# Shaping a minibinder against a four helix bundle protein

The target is a four helix bundle protein, and the sequence shown may be one domain of it.

Target sequence: MPTIKSFEELPVWKDARKFANKIYNLTNKFPKEENYGLTSQITRATVSIGSNIAEGFDRYSKKDFIKFLIIARGSISEIQNDLYIALDLKYIKQNDFQETYALAKELGKQINGFIKYLRLYDKNNSKDGKVNEEYCKYDF

Starting binder sequence: MSELEKLLKEVLEEIENISSKEIREEAKDFIYKIIKLYDDDDEFDEKLAQNIIWFLRKELYEAR

The predicted pose of the binder on its target:
């Protein structure tokens, strides 16, 4: 019988979860006037990372997963922009900015690598998800 | 044993239980290529290998 393993086992999802906790803790420093502004935007974007990884992983096709991973990567860029705004408005200090921004870059790099590999896999394989020996040849 | 080594052992065992010899051989060839990439390419790190192997594991489950 098939395993019950799912998106929770993905390192990229585990890292997205940790990053979301970091972002939520960071927003405790934001003034309440931002609750429906910057706080709402950055927390929604961080939740979007993990939710798109999870939803994309559950789809039938690699192409759908790639689309969801691209959306997740875009949310990281949005968070990186929002961190600059928080820094400029002095809601967070330089150390918190640099630490959180570095975590965003690390997560983005992991997602980029996953997309790159899945695109190479898709280029050489059928759309029904079967492993293709031609793809497994020296494309790397 | 690293998490990657543990995952590889589990997935290779599961592949041997697949009834189609063609699918078994294709899946094993893919796993060995991932191992080679991990060994040969410094930018192909353990987390990337784990993400890809989990994706294959799910694909094999759905294709059975």

The structures and binding effects described here all come from computational prediction rather than measurement.

## Helices 2 and 3 of the binder

Candidate 1 combines K28R, F30Y and Y32R, and predicted binding to the target improves over the starting design. Binder Tyr30 rests against target Tyr121, as the phenylalanine did, while positions 28 and 32 make no lasting contact before or after. The binder shifts: its Asp41 gains a hydrogen bond to target Tyr117, and its Arg57 leaves the like-charged target Lys5 for target Ile4. Relief of that repulsion may help, but no single substitution can be credited. All three are carried forward.

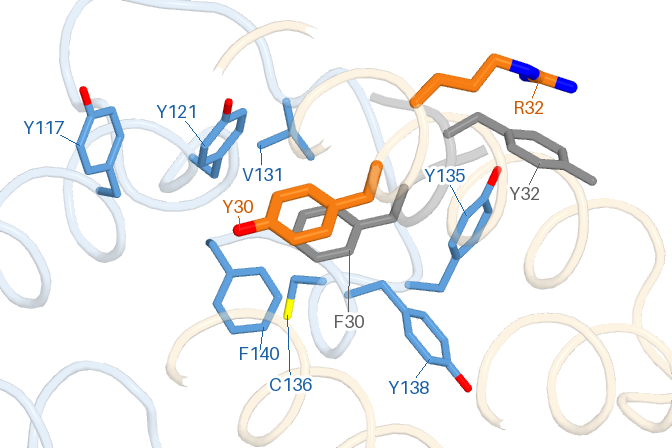
F30Y and Y32R, with old side chains in gray, new ones in orange, and target residues including Tyr117 and Tyr121 in blue. Throughout, dashed lines are the polar contacts of just the one model drawn; the text counts only contacts that most of the models share.

With E22K, I34V and N51S, candidate 2 is predicted to bind much less readily than the best design so far. Binder Asn51 touches target Pro11, Val12 and Phe114, and hydrogen-bonds to both the Val12 backbone and Gln110. The shorter serine keeps the backbone bond but no longer reaches Gln110 or Pro11. Binder Val34 meets target Tyr117 as other binder residues lose it, and position 22 stays out of contact. The broken polar bridge at position 51 is a plausible cause, and the set is dropped.

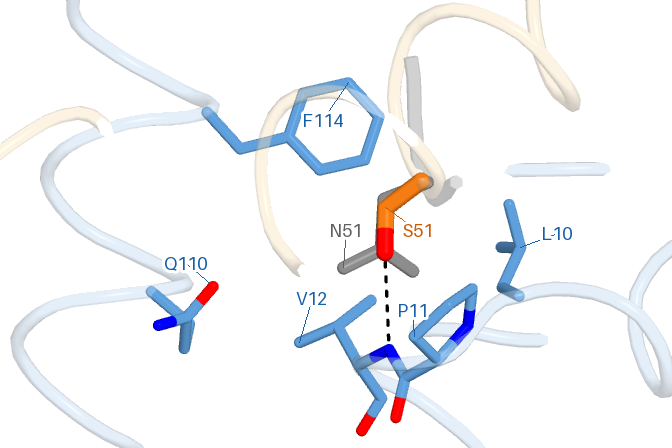
N51S beside target Pro11, Val12, Gln110 and Phe114.

Candidate 3, carrying E22K, D39K, I52A and W54I, outperforms the best design so far in the prediction. Binder Ala52 gives up target Phe114 but stays against Tyr117. Binder Ile54 keeps the tryptophan's contacts with target Glu9 and Leu10 and exchanges Ile4 for Phe57. The smaller side chains may let helix 3 settle differently, and binder Arg57 now forms a salt bridge with target Glu9. Binder Lys39 only grazes target Asp139, and binder Lys22 has no steady partner. All four substitutions are kept.

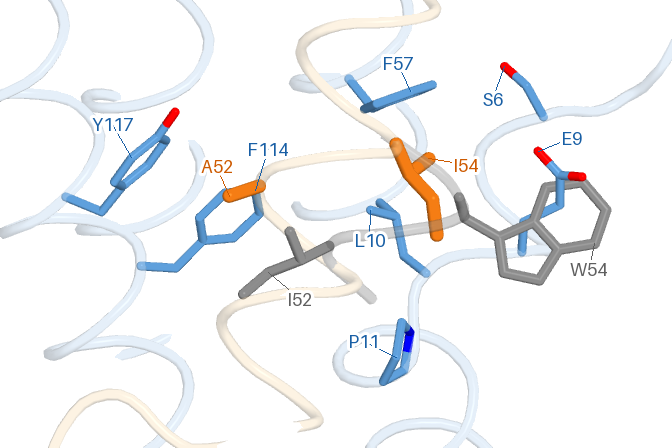
W54I and I52A with target Glu9, Leu10, Phe57, Phe114 and Tyr117.

Under E5Q and A52Y, the modelled binding of candidate 4 is impaired. Binder position 5 makes no steady contact in either form. At position 52, the tyrosine reaches target Leu118 and Tyr121 in place of Tyr117, the pose moves, and binder Phe55 loses target Phe114. A large ring here may displace neighboring side chains from the aromatic surface. Neither substitution is retained.

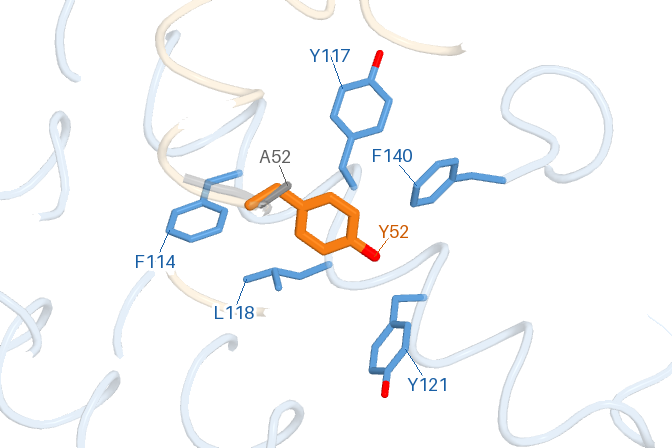
A52Y among target Phe114, Tyr117, Leu118 and Tyr121.

## The target surface from Phe57 to Tyr121

Given F55W and E62K, candidate 5 is expected to bind the target more readily. Binder Trp55 occupies the same site as the phenylalanine, formed by target Phe57, Lys62, Phe65, Phe114, Leu118 and Tyr121, and its larger ring may fill this mostly nonpolar pocket more fully. The binder's own Lys62, unlike the glutamate, lies against target Tyr60 and hydrogen-bonds to its backbone. Binder Tyr30 also gains a hydrogen bond to the backbone of target Tyr117. Either substitution could be responsible, and both are carried forward.

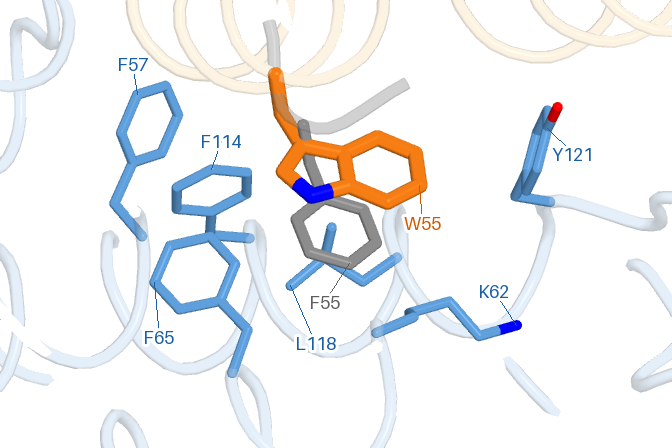
F55W with target Phe57, Lys62, Phe65, Phe114, Leu118 and Tyr121.

Candidate 6 carries K33E alone and is predicted to underperform the best design so far. Binder Lys33 donates a hydrogen bond to the backbone of target Leu120. Glutamate cannot donate that bond and finds no steady partner. The binder also shifts, separating its Tyr30 from target Tyr117 and its Glu26 from target Lys123. The charge reversal therefore seems to unsettle helix 2 more widely, and Lys33 stays.

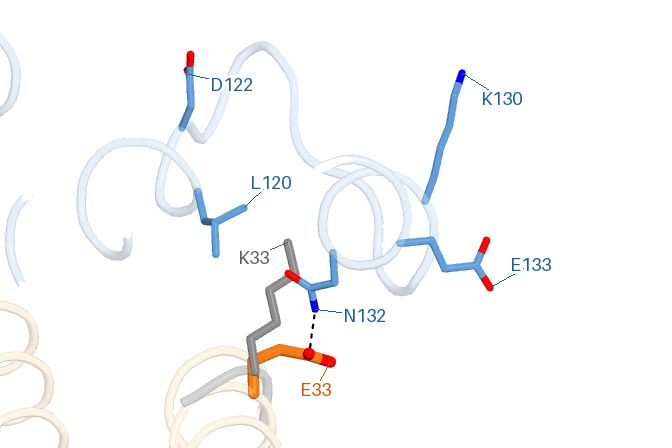
K33E with target Leu120, Asp122, Lys130 and Glu133.

## The target surface around Pro11 and Gln110

Predicted binding under E43K, N51M and I54Y, in candidate 7, is severely impaired. Binder Met51 covers much the same surface as asparagine but makes neither of its hydrogen bonds to target Val12 and Gln110. Binder Tyr54 keeps the contacts with target Glu9 and Leu10. Binder Lys43 gains a backbone hydrogen bond to target Tyr117 but approaches the like-charged Lys137. As with serine, lost polar bonding at position 51 is a likely contributor. The set is discarded.

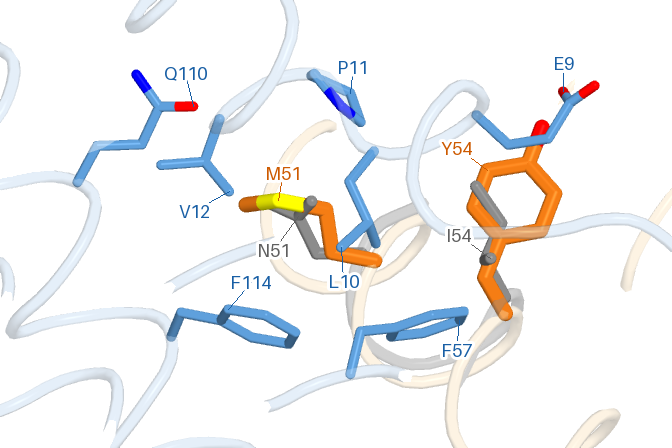
N51M and I54Y with target Glu9, Leu10, Val12, Gln110 and Phe114.

With E26N and L48P, candidate 8 is modelled to bind about as before. Binder Pro48 keeps the leucine's contacts with target Gln110, Gly113 and Tyr117 but loses Phe114. Proline often disrupts a helix, though a site near the start of helix 3 may accommodate it. Binder Asn26 hydrogen-bonds to target Tyr121 instead of the Asn124 backbone. Helix 2 loses some contacts, including the bond from binder Lys33, and gains others that may compensate. Neither substitution is adopted.

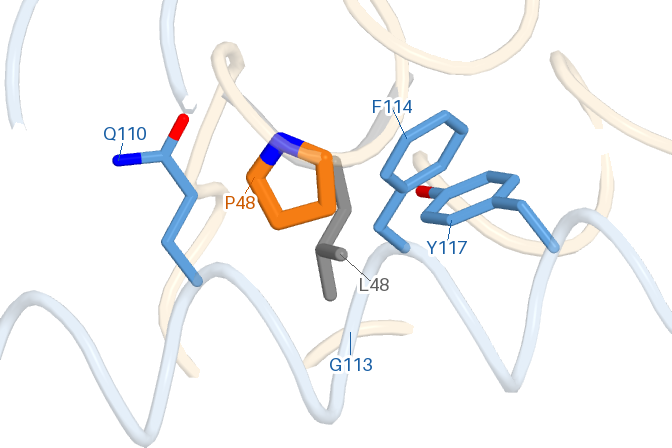
L48P with target Gln110, Gly113, Phe114 and Tyr117, the old binder superimposed on the new pose.

## The binder's aromatic side chains and their neighbors

Candidate 9, bearing Y30L, W55L and K58D, falls below the best design so far in predicted binding. Binder Leu55 reaches only target Phe57 and Phe65, leaving the rest of the tryptophan's pocket untouched. Binder Leu30 retains target Tyr121 but loses Tyr117 and Leu120, and binder Asp58 lacks the lysine's hydrogen bond to the target Phe57 backbone. Each substitution thins the interface, so the cost cannot be assigned to one, and none is kept.

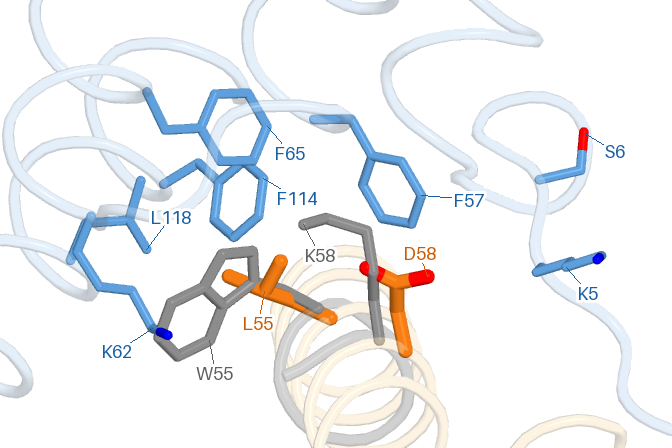
W55L and K58D with target Phe57, Phe65, Phe114 and Leu118.

Under F44W, K47F and A52M, computed binding is greatly impaired in candidate 10. Binder Phe47 spreads over target Pro11, Val12, Asp15 and Gln110, replacing the salt bridge to Asp15 with a nonpolar contact. Binder Trp44 loses target Lys116, while binder Met52 extends to target Phe114 and Leu118. The pose shifts, and binder Tyr30 loses its hydrogen bond. The added bulk may prevent the helices from seating together, as suspected for tyrosine at position 52. The set is rejected.

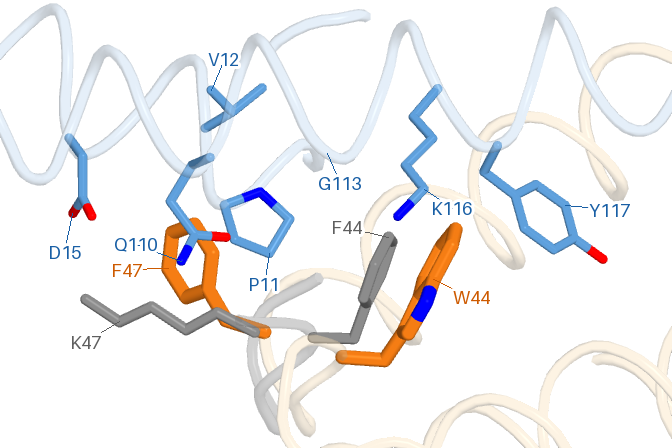
K47F and F44W with target Pro11, Asp15, Lys116 and Tyr117.

With D29Y and N51Y, candidate 11 is predicted to bind far less readily. The complex cannot be modelled reliably, so there are no new contacts to interpret. In the best design so far, binder Asp29 has no steady partner, whereas binder Asn51 bridges target Val12 and Gln110. A tyrosine ring is plausibly too large to take over that role. Both substitutions are dropped.

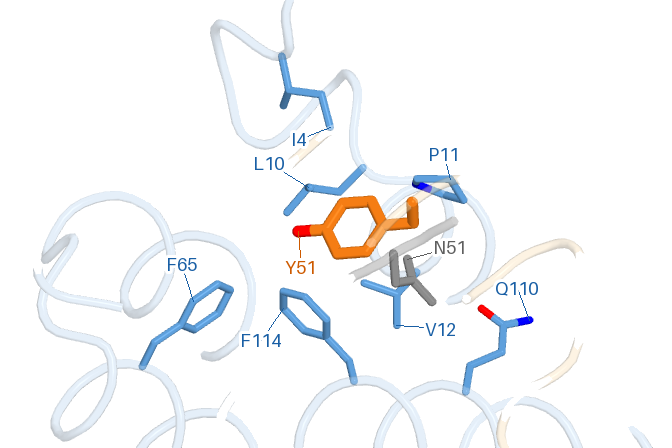
N51Y with target Pro11, Val12, Gln110 and Phe114.

## Helix 2 and the target near Tyr121

Candidate 12 combines Y30F, K33D, I34V and Q50E, and its predicted binding falls far short of the best design so far. Without the hydroxyl, binder Phe30 loses the hydrogen bond to the target Tyr117 backbone, and it no longer touches Leu120. Binder Asp33 bonds to target Asn124 instead of the Leu120 backbone. Binder Val34 and Glu50 keep their predecessors' contacts. Suspicion thus falls on positions 30 and 33, especially as an acidic residue at 33 is unfavorable in candidate 6. The set is not retained.

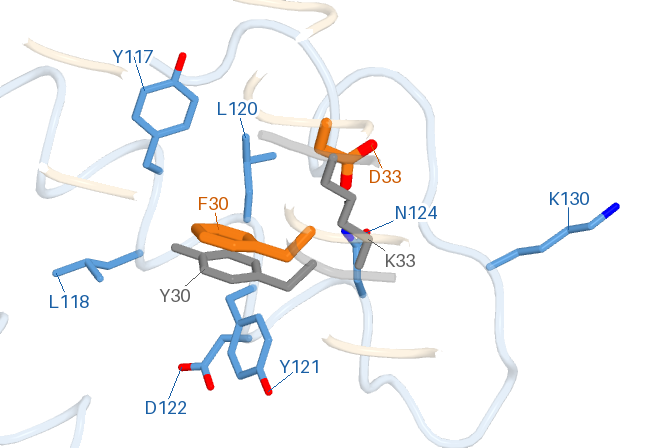
Y30F and K33D with target Tyr117, Leu120, Tyr121 and Asn124.

Predicted binding under D29S, in candidate 13, is essentially preserved. Neither aspartate nor serine makes a lasting target contact from this helix 2 position, which fits the lack of effect. The tolerance also hints that N51Y is the more damaging substitution in candidate 11, although serine is much smaller than tyrosine. The binder keeps Asp29.

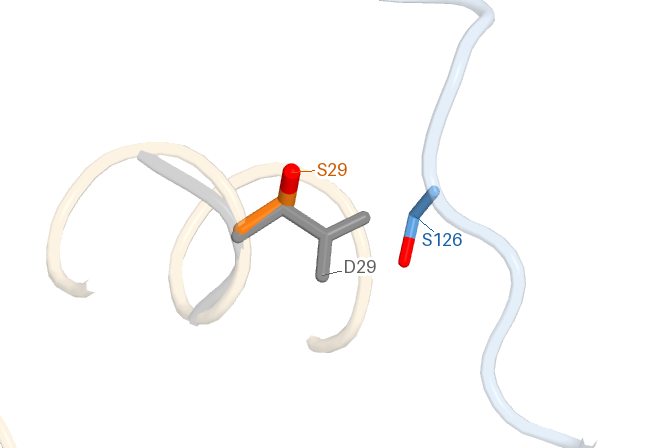
D29S and target Ser126, with the old binder overlaid on the new pose.

With E26K, candidate 14 is expected to bind much as before. Binder Glu26 touches target Lys123 and hydrogen-bonds to the Asn124 backbone, whereas the lysine lies against target Tyr121. Glutamate, asparagine and lysine all find partners from this position, suggesting that no particular charge is required. Glu26 remains.

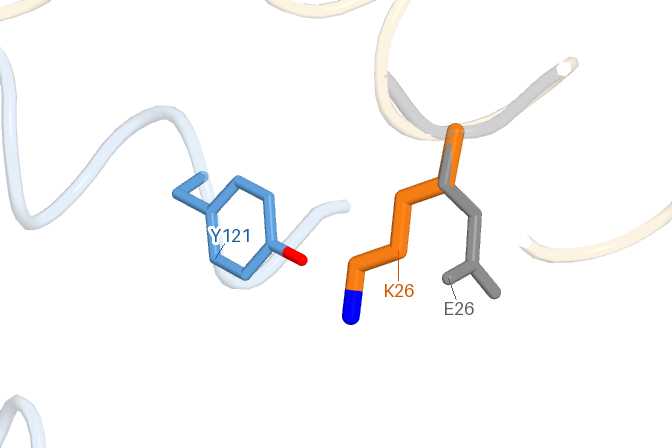
E26K and target Tyr121, with the old binder overlaid on the new pose.

## The binder's loop and helix 3

Candidate 15, with L37A, K47R, L48R and Q50F, is predicted to underperform the best design so far by a wide margin. Binder Arg47 preserves the salt bridge to target Asp15 and adds a bond to the Pro11 backbone. Binder Ala37 and Phe50 keep the existing partners. Binder Arg48, however, loses the leucine's contacts with target Gly113 and Phe114. Placing a charge on that nonpolar patch may be costly, though the effect is not isolated. All four are set aside.

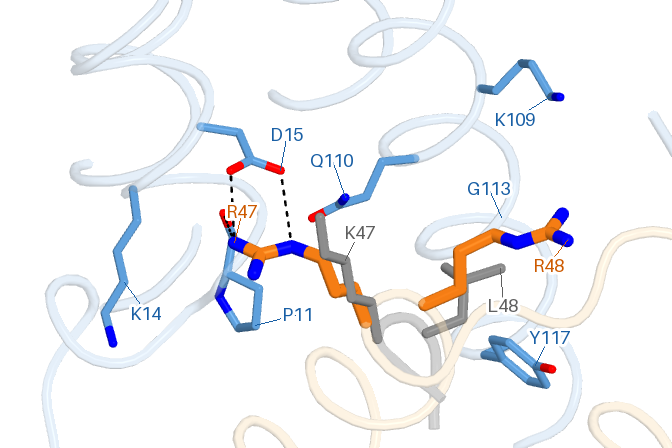
L48R and K47R with target Pro11, Asp15, Gln110, Gly113 and Tyr117.

Under E43R, the modelled binding of candidate 16 is about unchanged. Glu43, in the binder's loop, only brushes target Lys116, and the arginine reaches target Phe140 instead. Exchanging these apparently peripheral contacts brings no clear advantage, so Glu43 is retained.

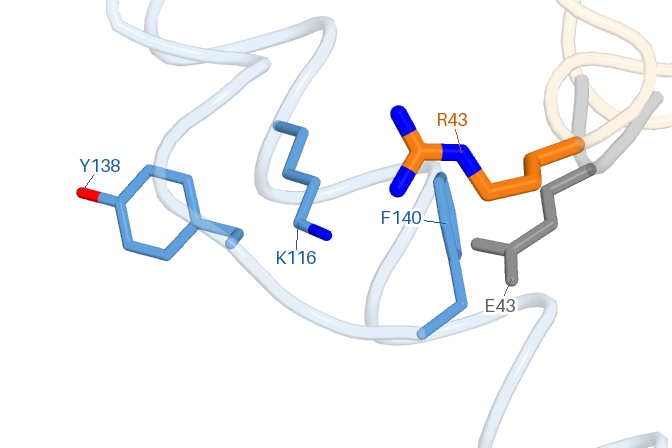
E43R with target Lys116, Tyr138 and Phe140.

Given K47E, candidate 17 is predicted to bind about as readily as before. Binder Glu47 still rests on target Pro11, but the salt bridge to target Asp15 becomes a pairing of like charges. The contacts do not explain why this costs so little, although water can screen charges at an exposed site. The result suggests that losing this bridge is not enough to account for candidate 10. Lys47 stays.

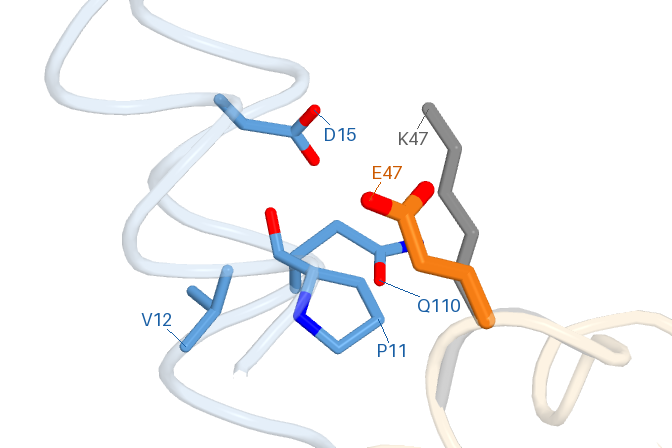
K47E with target Pro11, Val12, Asp15 and Gln110.

Candidate 18 carries R57I alone and outperforms the best design so far in predicted binding. Binder Arg57 makes only marginal contact with target Glu9, whereas isoleucine lies against target Lys5. That lysine also gains a contact with binder Ile54 and a salt bridge with binder Glu10 on helix 1. Removing a positive charge probably lets it approach, with its aliphatic stem against the isoleucines and its charged tip toward the glutamate. The substitution is kept.

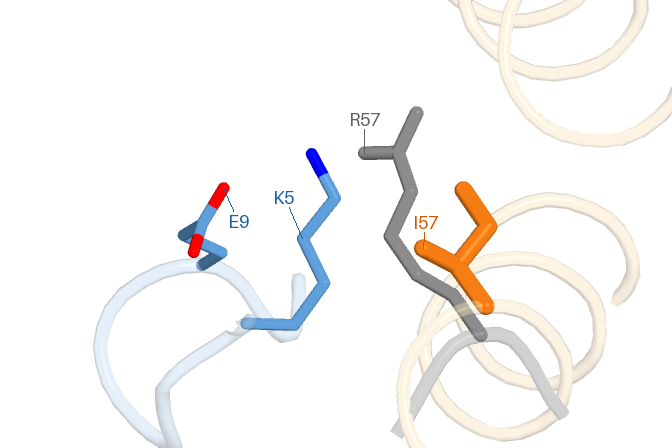
R57I with target Lys5 and Glu9.

## The whole interface

Candidate 18 is the best design overall, with a confidently modelled interface and far better predicted binding than the start. It carries E22K, K28R, F30Y, Y32R, D39K, I52A, W54I, F55W, R57I and E62K.

Final binder sequence: MSELEKLLKEVLEEIENISSKKIREEARDYIRKIIKLYKDDDEFDEKLAQNAIIWLIKELYKAR

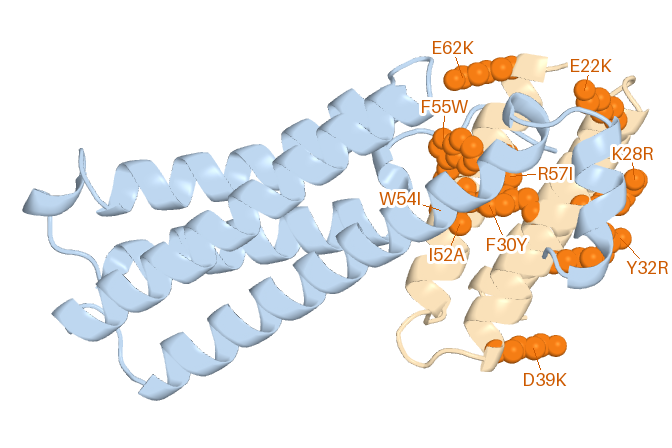
The final complex, with the target in pale blue, the binder in pale orange, and side chains that differ from the start as orange spheres.

The predictions favor a binder whose helix 3 carries most of the interface. Trp55 supplies a large aromatic ring for the pocket around target Phe57, Phe65 and Phe114, while binder Asn51 supplies a compact amide that bonds to the target Val12 backbone. Around them, the favored binder has nonpolar Leu48, small Ala52, and isoleucines at 54 and 57 beside target Lys5. Its Lys58 and Lys62 donate hydrogen bonds to the target backbone. On helix 2, the predictions favor Tyr30 against target Tyr117 and Tyr121, and lysine at 33. Only the preferences at 33 and 57 rest on single substitutions, and the others are inferred from combinations.

The predictions argue most consistently against replacing binder Asn51, since every candidate with serine, methionine or tyrosine there fares far worse. They also disfavor designs with an acid at 33, a bulky residue at 52, arginine at 48 or leucine at 55. Binder positions 26, 29, 43 and 47 tolerate the polar or charged substitutions tested singly, so shape and backbone hydrogen bonding at the center of the interface appear to matter more than charge at those sites.